Researcher: The target is a bacterial dUTP diphosphatase: MPSKAYPGDLGFDLYASVDCEIPPSEQAAVGTGITVEMPEGWGGILKDRSSMALKRIYISAGVIDQGYRGEIKALLRNESQVTYKIRRGDKIAQMVPVQVTDWTVMETSGLKDTDRDANGFGSSGK

The starting design is an 87-residue minibinder: DDDDDDRFVVTIHLDEEDGRPRLIVDVRLAAPGEDPDAPPFISFTFLDAGELFPLELRFLDSFLRHFLSEAQADAVIEAVRRFVEAQ

This is the structural model for those sequences.
């Protein structure tokens, strides 16, 4: 059995490899200095640190596909009114490895078939 | 309650990309009769690695324990520490 459950936190801490600043209402891709080629059948998700989210610093994107060979970067968005300063070695994100399976997701009919007529705009802008 | 396959190969080396050193740690699981040139099971690269940060080792340690036995993960971490110390 190759997998081993790791007690404790869901994710692994990632640390900034550079100093940088994120002005209010802006975002930055903050490098971690690490590249990981995930095992076959695995990917990763970056998630916020609670302490940073409390300061309104959030991760905007964070899926790491199995074939990704680039530096892991945390795309951090500053939703506060003050510049957020990051120093090399600061914890900036967590990475959660996720096993990708080939399960088939079955679509079901939505319970709201009326959205086609009453919808005032496209359901997903993105 | 059989143990995991104990046989694995760790390769650790430095190379350069755009004049910047990288430390590369590849872990390969050896299964009976498989191709020894197969791609690594896990590959880590530490960019700008003139010296391995303790924080990068902590990440590596935590990450490996999801995929390897405790003894295997310990062996990898020890191999990386020795390699770095020998540089």
């Amino acid at each position: 059995m190759p997998s081993k459950a790791y007690p404790g936190d869901l994710g692994f801490d990632l640390y900034a490899s550079v100093d940088c600043e994120i002005p209010p209402s802006e975002q930055a891709a903050v490098g971690t200095g690490i590249t990981v080629e995930m095992p076959e059948g695995w990917g990763g998700i970056l998630k916020d640190r609670s302490s940073m989210a409390l300061k309104r610093i959030y991760i905007s994107a964070g899926v790491i596909d199995q074939g990704y060979r680039g530096e892991i970067k945390a795309l951090l968005r500053n939703e506060s009114q003050v510049t957020y300063k990051i120093r090399r070695g600061d914890k900036i994100a967590q990475m959660v490895p996720v096993q990708v399976t080939d399960w088939t997701v079955m679509e079901t009919s939505g319970l709201k078939d009326t959205d086609r007529d009453a919808n005032g705009f496209g359901s997903s802008g993105k | 309650d059989d143990d995991d396959d104990d046989r694995f190969v760790v390769t650790i080396h430095l190379d350069e990309e755009d004049g910047r050193p990288r430390l590369i740690v590849d872990v390969r699981l050896a299964a009976p009769g498989e191709d020894p040139d197969a791609p690594p099971f896990i590959s880590f690269t530490f960019l700008d690695a003139g010296e391995l940060f303790p924080l990068e080792l902590r990440f590596l340690d935590s990450f490996l324990r999801h995929f390897l036995s405790e003894a295997q993960a310990d062996a990898v971490i020890e191999a990386v520490r020795r390699f770095v110390e020998a540089q």

Where does it sit?

Modeller: Its third strand pairs with a target strand, with backbone hydrogen bonds from binder Ser43, Thr45 and Leu47 to target Glu37, Thr35 and Gly33. Its first helix covers a hydrophobic patch including target Phe12, Ile34, Val36 and Met38. All structures and outcomes here are computed, not measured, however believable they seem. Each trial is compared with the parent sequence, the best design so far.

Researcher: Binder Phe44, in the pairing strand, rests against target Val36. What does p.Phe44Ile do?

Modeller: It is predicted to strengthen binding and enters the parent sequence. Ile44 still meets target Val36, while binder Thr45 loses its packing against target Thr35. The contacts don't explain the gain; perhaps beta-branched isoleucine suits the strand.

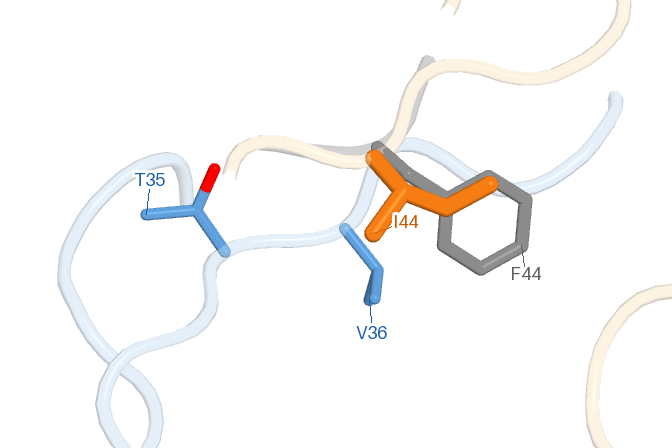
The p.Phe44Ile swap beside target Thr35 and Val36, with the old side chain gray, the new one orange and target residues blue. These views use one predicted model apiece and draw its polar contacts as dashes; the description keeps to bonds found in a majority of the models.

Researcher: How about p.Ile42Val+p.Arg65Tyr+p.Phe67Ala? Ile42 touches target Pro39, Phe67 touches target Pro39 and Trp42, and Arg65 has no regular partner.

Modeller: Computed binding goes down sharply, and the binder cannot be placed reliably. Shrinking two hydrophobic side chains around target Pro39 is a plausible cause, though no swap is isolated.

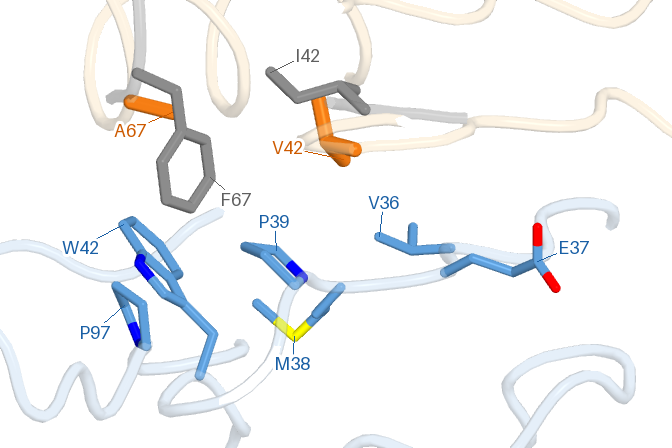
The p.Phe67Ala and p.Ile42Val swaps near target Met38, Pro39 and Trp42.

Researcher: Strand residue Phe41 also lies against target Pro39. What of p.Phe41Leu alone?

Modeller: That is predicted to weaken binding. Leu41 still reaches the proline, but a flat aromatic face probably fits its ring better.

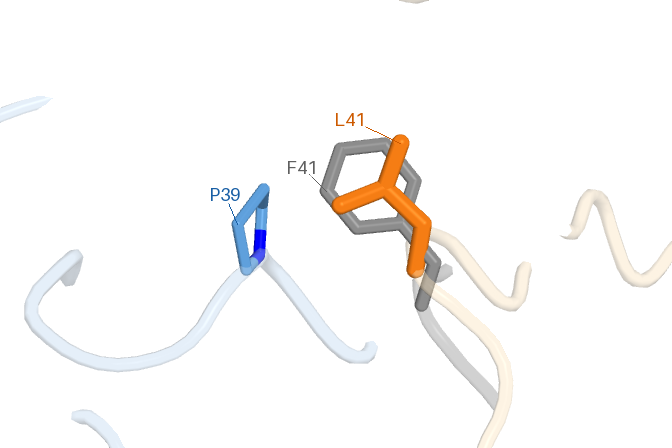
The p.Phe41Leu swap beside target Pro39.

Researcher: And p.Leu29Asn+p.Phe41Leu+p.Leu47Ser? Leu29 is away from the interface, Phe41 meets target Pro39, and Leu47, in a loop, touches target Gly33, Thr35 and Glu71.

Modeller: Computed binding goes down. The binder docks differently, with Leu41 at target Ile34 and Ser47 hydrogen-bonded to target Asp9 instead of Gly33. Altering both ends of the pairing strand may loosen its register.

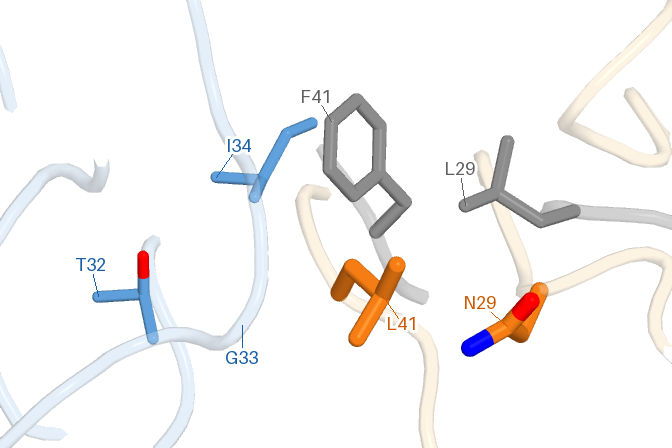
The p.Phe41Leu and p.Leu29Asn swaps near target Thr32, Gly33 and Ile34, with the old binder laid onto the new pose.

Researcher: Consider p.Asp1Gly+p.Leu14Arg+p.Asp48Arg+p.Leu55Pro. Of these binder residues, only Leu55 has lasting contacts, with target Tyr15 and Gly89.

Modeller: The set is predicted to boost binding and is carried forward. Arg48 hydrogen-bonds to target Ser17, and Pro55 keeps target Tyr15. Binder Ile42 gains target Met38, and binder Phe53 gains target Gly89. Proline may suit the start of the helix, but the credit can't be divided.

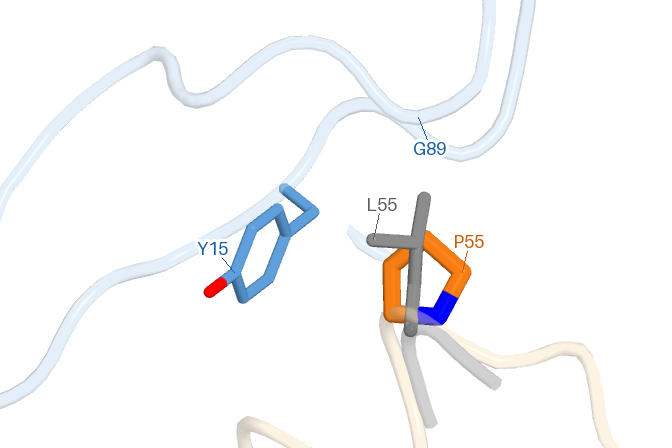
The p.Leu55Pro swap beside target Tyr15 and Gly89.

Researcher: His66, on that helix, contacts target Phe12 and Pro97. Does p.His66Thr matter?

Modeller: Computed binding is essentially unchanged, and the parent sequence stays. Threonine reaches both partners, so the histidine ring seems dispensable.

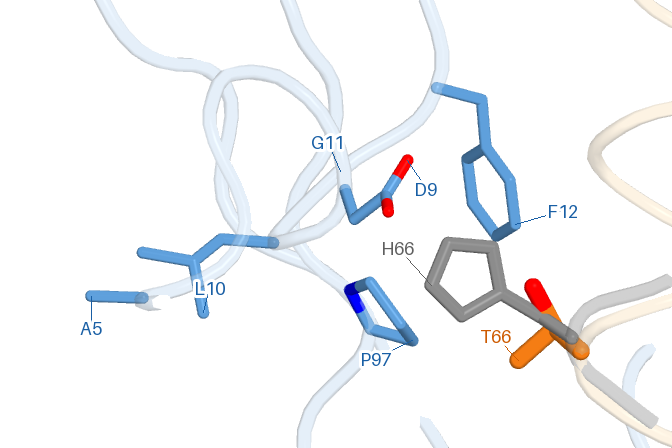
The p.His66Thr swap near target Phe12 and Pro97.

Researcher: What about p.Ala30Leu+p.Leu57Tyr+p.His66Thr? Only His66 touches the target, at those same residues.

Modeller: Computed binding goes up, and all three join the parent sequence. Thr66 keeps both contacts, Leu30 and Tyr57 make none, and binder Ile44 eases off target Val36. Since p.His66Thr alone is neutral, the other swaps probably contribute, though the contacts don't show how.

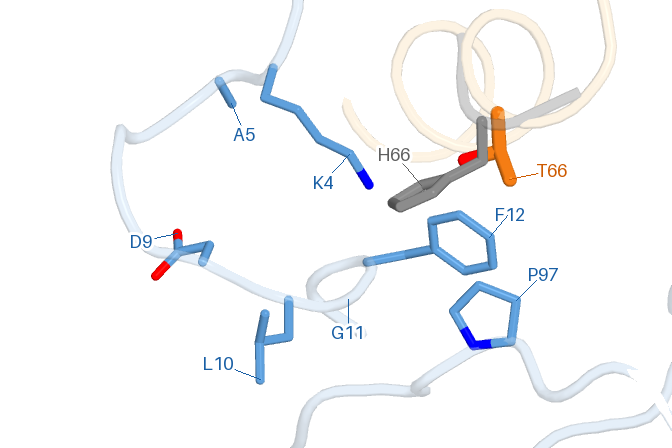
The p.His66Thr swap amid target Leu10, Phe12 and Pro97.

Researcher: On the strand, Phe41 meets target Pro39, Ile42 target Met38 and Pro39, and Phe46 target Ile34. How does p.Phe41Leu+p.Ile42Leu+p.Phe46Asn fare?

Modeller: It is predicted to diminish binding greatly, and no dependable placement emerges. Leu41 is already unfavorable alone, and polar asparagine is probably a poor partner for target Ile34.

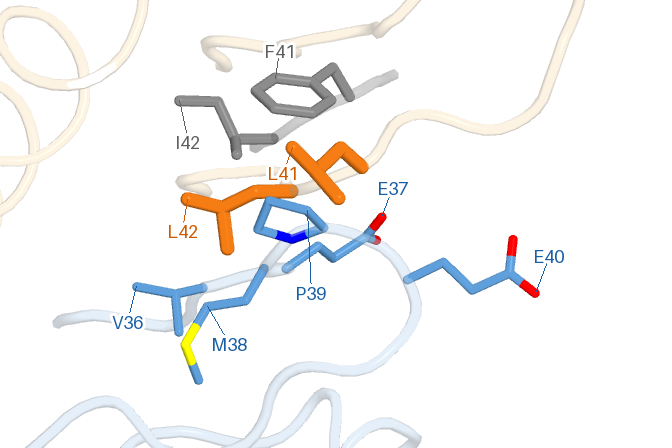
The p.Phe41Leu and p.Ile42Leu swaps near target Met38 and Pro39, with the variant laid onto the earlier pose.

Researcher: Take p.Phe41Tyr+p.Thr45Asn+p.Arg65Thr. Phe41 lies on target Pro39, Thr45 pairs with the backbone of target Thr35, and Arg65 grazes target Ser3.

Modeller: Computed binding goes far down. Yet Tyr41 keeps the proline, Asn45 keeps the pairing and adds a hydrogen bond to target Thr35, and Thr65 brushes target Lys4. These contacts don't explain the drop; asparagine's low strand preference might contribute.

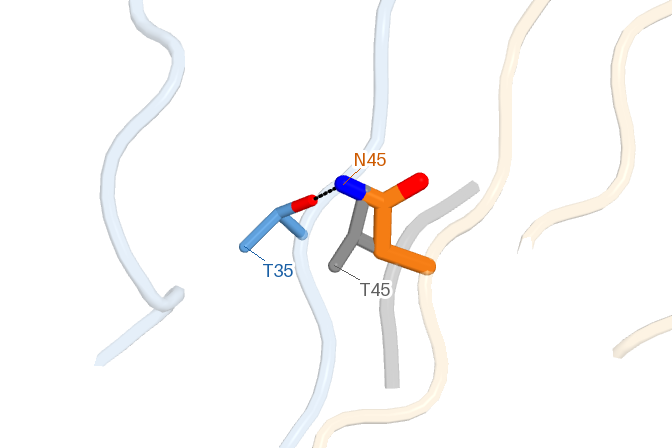
The p.Thr45Asn swap beside target Thr35.

Researcher: And p.Ser43Ala+p.Phe46Tyr+p.Phe67Met? Ser43 pairs with target Glu37, Phe46 covers target Ile34, and Phe67 spans target Met38, Pro39 and Trp42.

Modeller: These swaps are predicted to weaken binding severely. Ala43 and Tyr46 keep their partners, but Met67 trades target Met38 for Pro97, and binder Ile42 loses target Met38 too. A flexible chain may fill that corner less well than a ring.

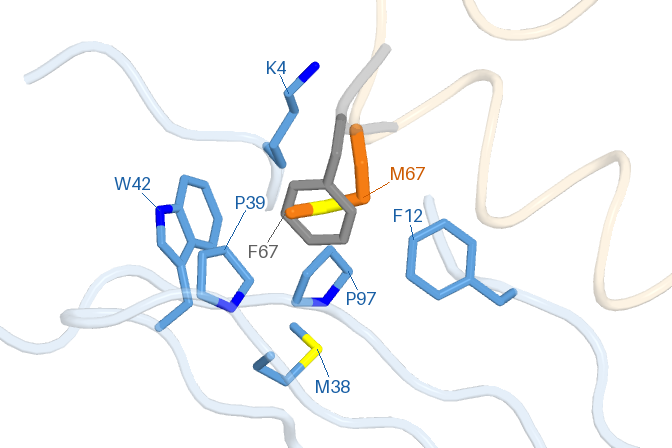
The p.Phe67Met swap among target Met38, Pro39, Trp42 and Pro97.

Researcher: Phe53 touches target Arg88 and Gly89, Pro55 target Tyr15 and Gly89, and Phe63 target Phe12, Val36 and Met38. What follows from p.Phe53Tyr+p.Pro55Val+p.Phe63Trp?

Modeller: A large drop in computed binding. Val55 keeps both partners, but Tyr53 loses target Gly89 and Trp63 loses target Met38. Binder Ile44 regains target Val36, while binder Ser43 stops packing against target Glu37. Tryptophan may be too bulky and shift the interface.

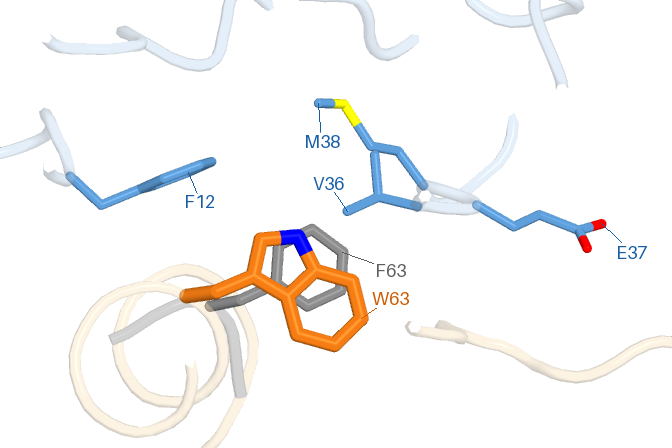
The p.Phe63Trp swap near target Phe12, Val36 and Met38.

Researcher: What about p.Phe46Leu+p.Leu47Glu+p.Arg48Gln? Phe46 covers target Ile34, Leu47 meets target Gly33, Thr35 and Glu71, and Arg48 now just skims target Val18.

Modeller: The combination is predicted to diminish binding. Leu46 only brushes target Gly33 and Ile34, and Gln48 has no partner. Glu47 keeps the backbone bond but brings a negative charge near target Glu71. Thinner packing and repulsion could both contribute.

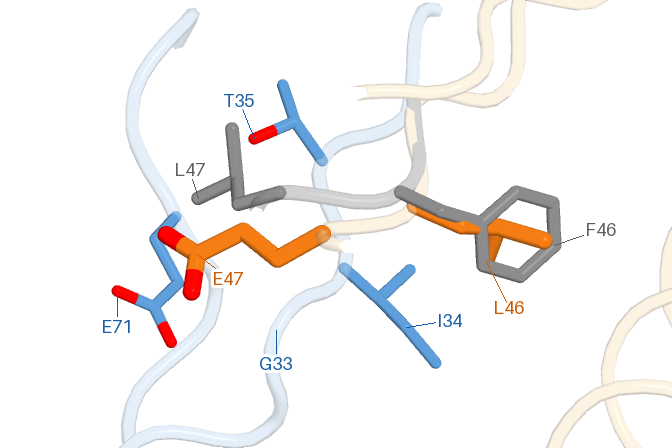
The p.Leu47Glu and p.Phe46Leu swaps near target Gly33, Ile34 and Glu71.

Researcher: Consider p.Phe41Leu+p.Phe53Met+p.Phe67Lys. Those rings respectively meet target Pro39, the target's Arg88–Gly89 loop, and target Met38, Pro39 and Trp42.

Modeller: Computed binding goes down steeply, leaving the binder's position uncertain. Three aromatic contacts are removed together, and charged lysine probably suits the hydrophobic corner poorly.

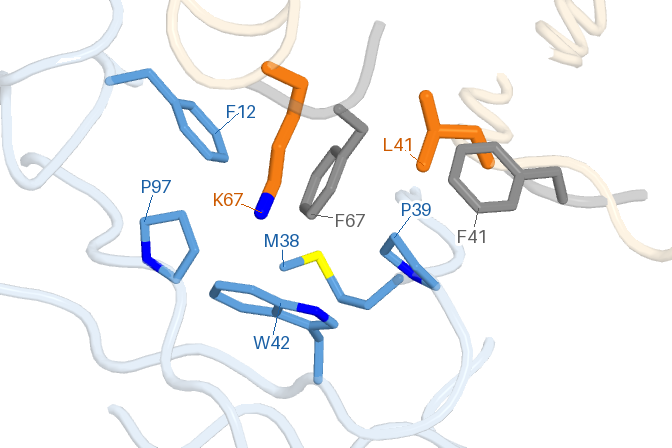
The p.Phe67Lys and p.Phe41Leu swaps near target Met38, Pro39 and Trp42.

Researcher: And p.Ile42Ala+p.Leu47Lys+p.Glu56Met? Ile42 contacts target Met38 and Pro39, Leu47 target Gly33, Thr35 and Glu71, and Glu56 grazes target Arg88.

Modeller: They are predicted to weaken binding. Lys47 forms a salt bridge with target Glu71 but loses target Thr35, and Ala42 no longer reaches target Met38. Met56 brushes target Gly33, and binder Ile44 regains target Val36. The charge pair may not repay the lost packing.

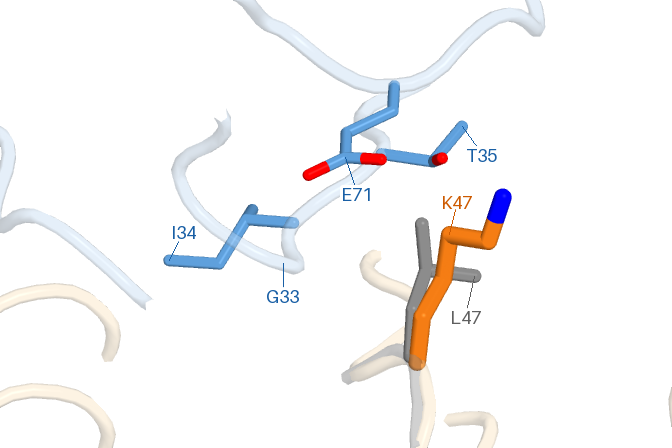
The p.Leu47Lys swap near target Gly33, Thr35 and Glu71.

Researcher: Ile77, in the binder's second helix, is off the interface. What does p.Ile77Val do?

Modeller: Computed binding holds about level, so the parent sequence is retained. Val77 doesn't engage the target either, and losing one carbon seems tolerable there.

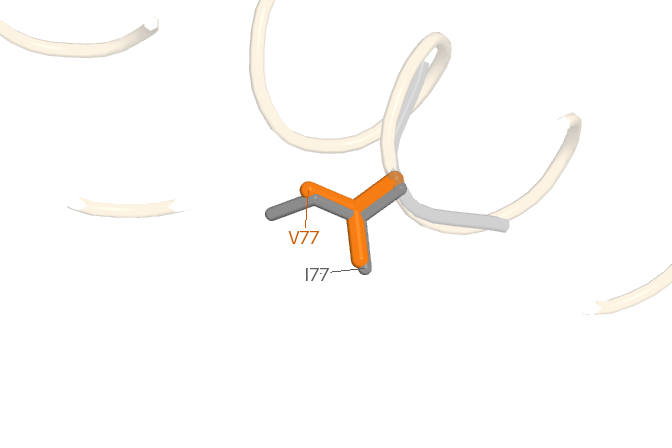
The p.Ile77Val swap, with no target residue close enough to draw.

Researcher: How about p.Phe53Trp+p.Arg58Gln+p.Phe63His? Phe53 meets target Arg88 and Gly89, Arg58 lies against and hydrogen-bonds to target Tyr15, and Phe63 covers target Phe12, Val36 and Met38.

Modeller: That set is predicted to diminish binding markedly, with no trustworthy docking. Polar histidine on the hydrophobic patch is one suspect, though either other swap could matter.

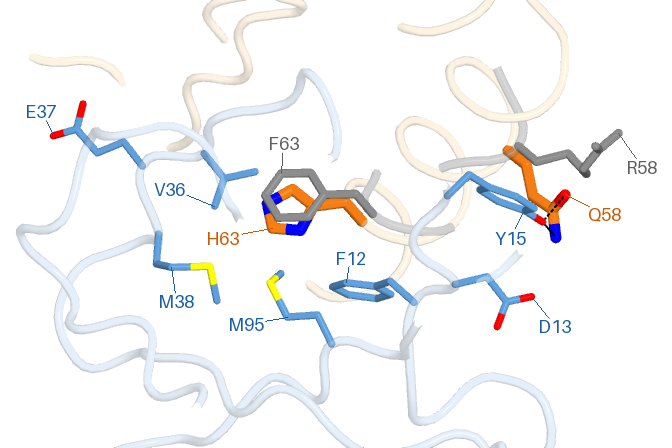
The p.Phe63His and p.Arg58Gln swaps near target Phe12, Tyr15, Val36 and Met38.

Researcher: Leu47 touches target Gly33, Thr35 and Glu71, Thr66 target Phe12 and Pro97, and Phe67 target Met38, Pro39 and Trp42. What of p.Leu47Phe+p.Thr66Arg+p.Phe67Leu?

Modeller: Computed binding goes down substantially. Phe47 trades target Thr35 for Ile34, Arg66 loses target Pro97, and Leu67 holds none of the old contacts. Binder Ile42 also loses target Met38. Binder Arg20 gains a salt bridge with target Glu71, but binder Arg48 nears the like-charged target Arg88. The emptied corner around target Met38 probably contributes.

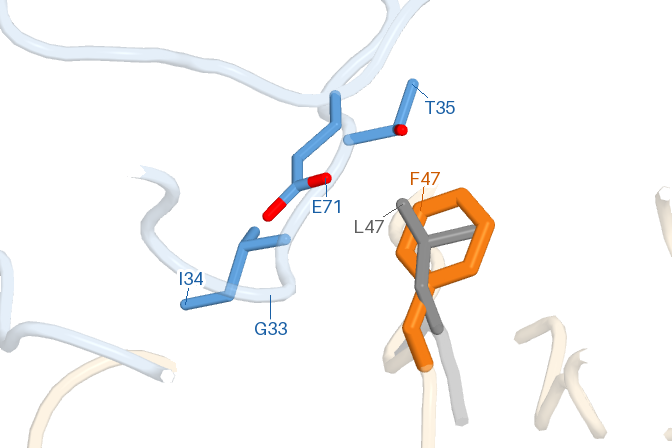
The p.Leu47Phe swap near target Gly33, Ile34, Thr35 and Glu71.

Researcher: Take p.Leu29Pro+p.Ile42Val+p.Ile44Pro+p.Pro55Leu. Leu29 has no target partner, Ile42 meets target Met38 and Pro39, Ile44 skims target Ile34 through Val36, and Pro55 meets target Tyr15 and Gly89.

Modeller: Together they are predicted to weaken binding drastically, and the complex has no reliable arrangement. Proline lacks a backbone amide hydrogen, so placing it in two strands probably disrupts the binder's sheet.

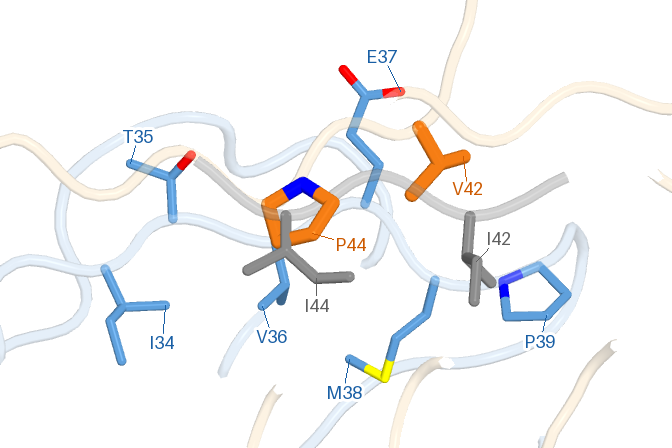
The p.Ile42Val and p.Ile44Pro swaps along target Ile34 through Pro39, with the variant laid onto the earlier pose.

Researcher: And p.Thr11Arg+p.Pro55Tyr+p.Asp61Leu? Only Pro55 contacts the target, at Tyr15 and Gly89.

Modeller: This trial is predicted to boost binding and becomes the parent sequence. Tyr55 keeps both contacts and adds target Arg88, and binder Phe59 gains target Tyr15. Binder Phe53 loses target Gly89, and binder Arg58 its hydrogen bond to target Tyr15. The broad ring may fill this edge better, though Arg11 and Leu61 could help without touching the target.

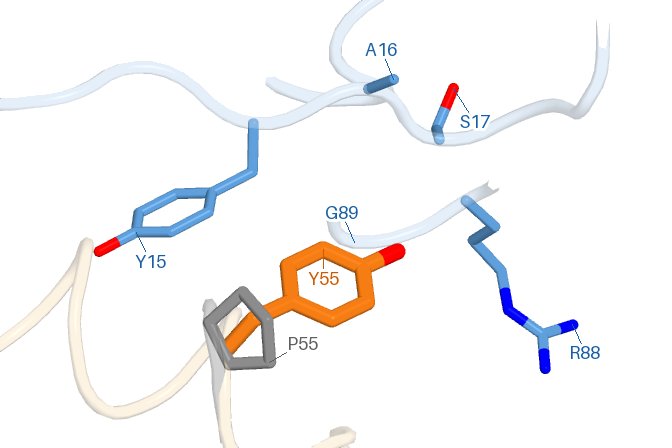
The p.Pro55Tyr swap near target Tyr15, Arg88 and Gly89.

Researcher: Which design is best overall?

Modeller: That one, with computed binding far above the start and a confidently modelled interface: GDDDDDRFVVRIHRDEEDGRPRLIVDVRLLAPGEDPDAPPFISITFLRAGELFPYEYRFLLSFLRTFLSEAQADAVIEAVRRFVEAQ

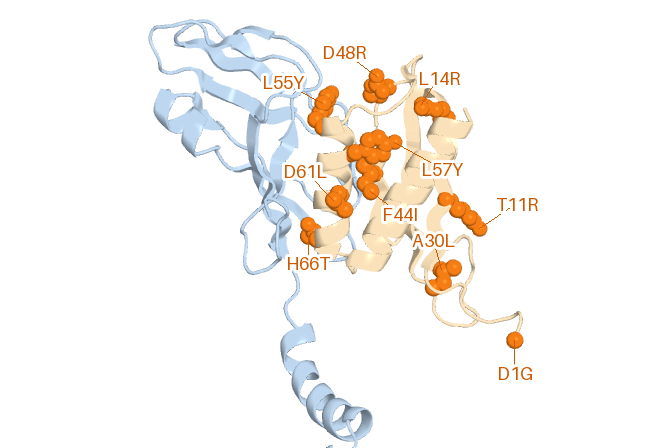
The whole final complex, with the target pale blue, the binder pale orange and side chains that differ from the start as orange spheres.

Researcher: So what does this target want from a binder?

Modeller: The predictions favor an edge strand whose backbone pairs with target Glu37, Thr35 and Gly33 through binder Ser43, Thr45 and Leu47, with isoleucine over phenylalanine at binder position 44. Hydrophobic side chains flank it: binder Phe41, Ile42 and Phe67 around target Pro39, binder Phe46 on target Ile34, and binder Phe59 and Phe63 over target Phe12 and Val36. At the rim, the best design sets binder Phe53 and Tyr55 against target Arg88 and pairs binder Arg20 with target Glu71. Binder position 66 accepts histidine or threonine.

The predictions disfavor leucine at binder position 41. Less certainly, because those swaps come in groups, they argue against replacing binder Phe46, Phe63 or Phe67, shrinking binder Ile42, putting proline in the strands, or bringing an acidic side chain near target Glu71. An added hydrogen bond or salt bridge does not by itself guarantee stronger predicted binding.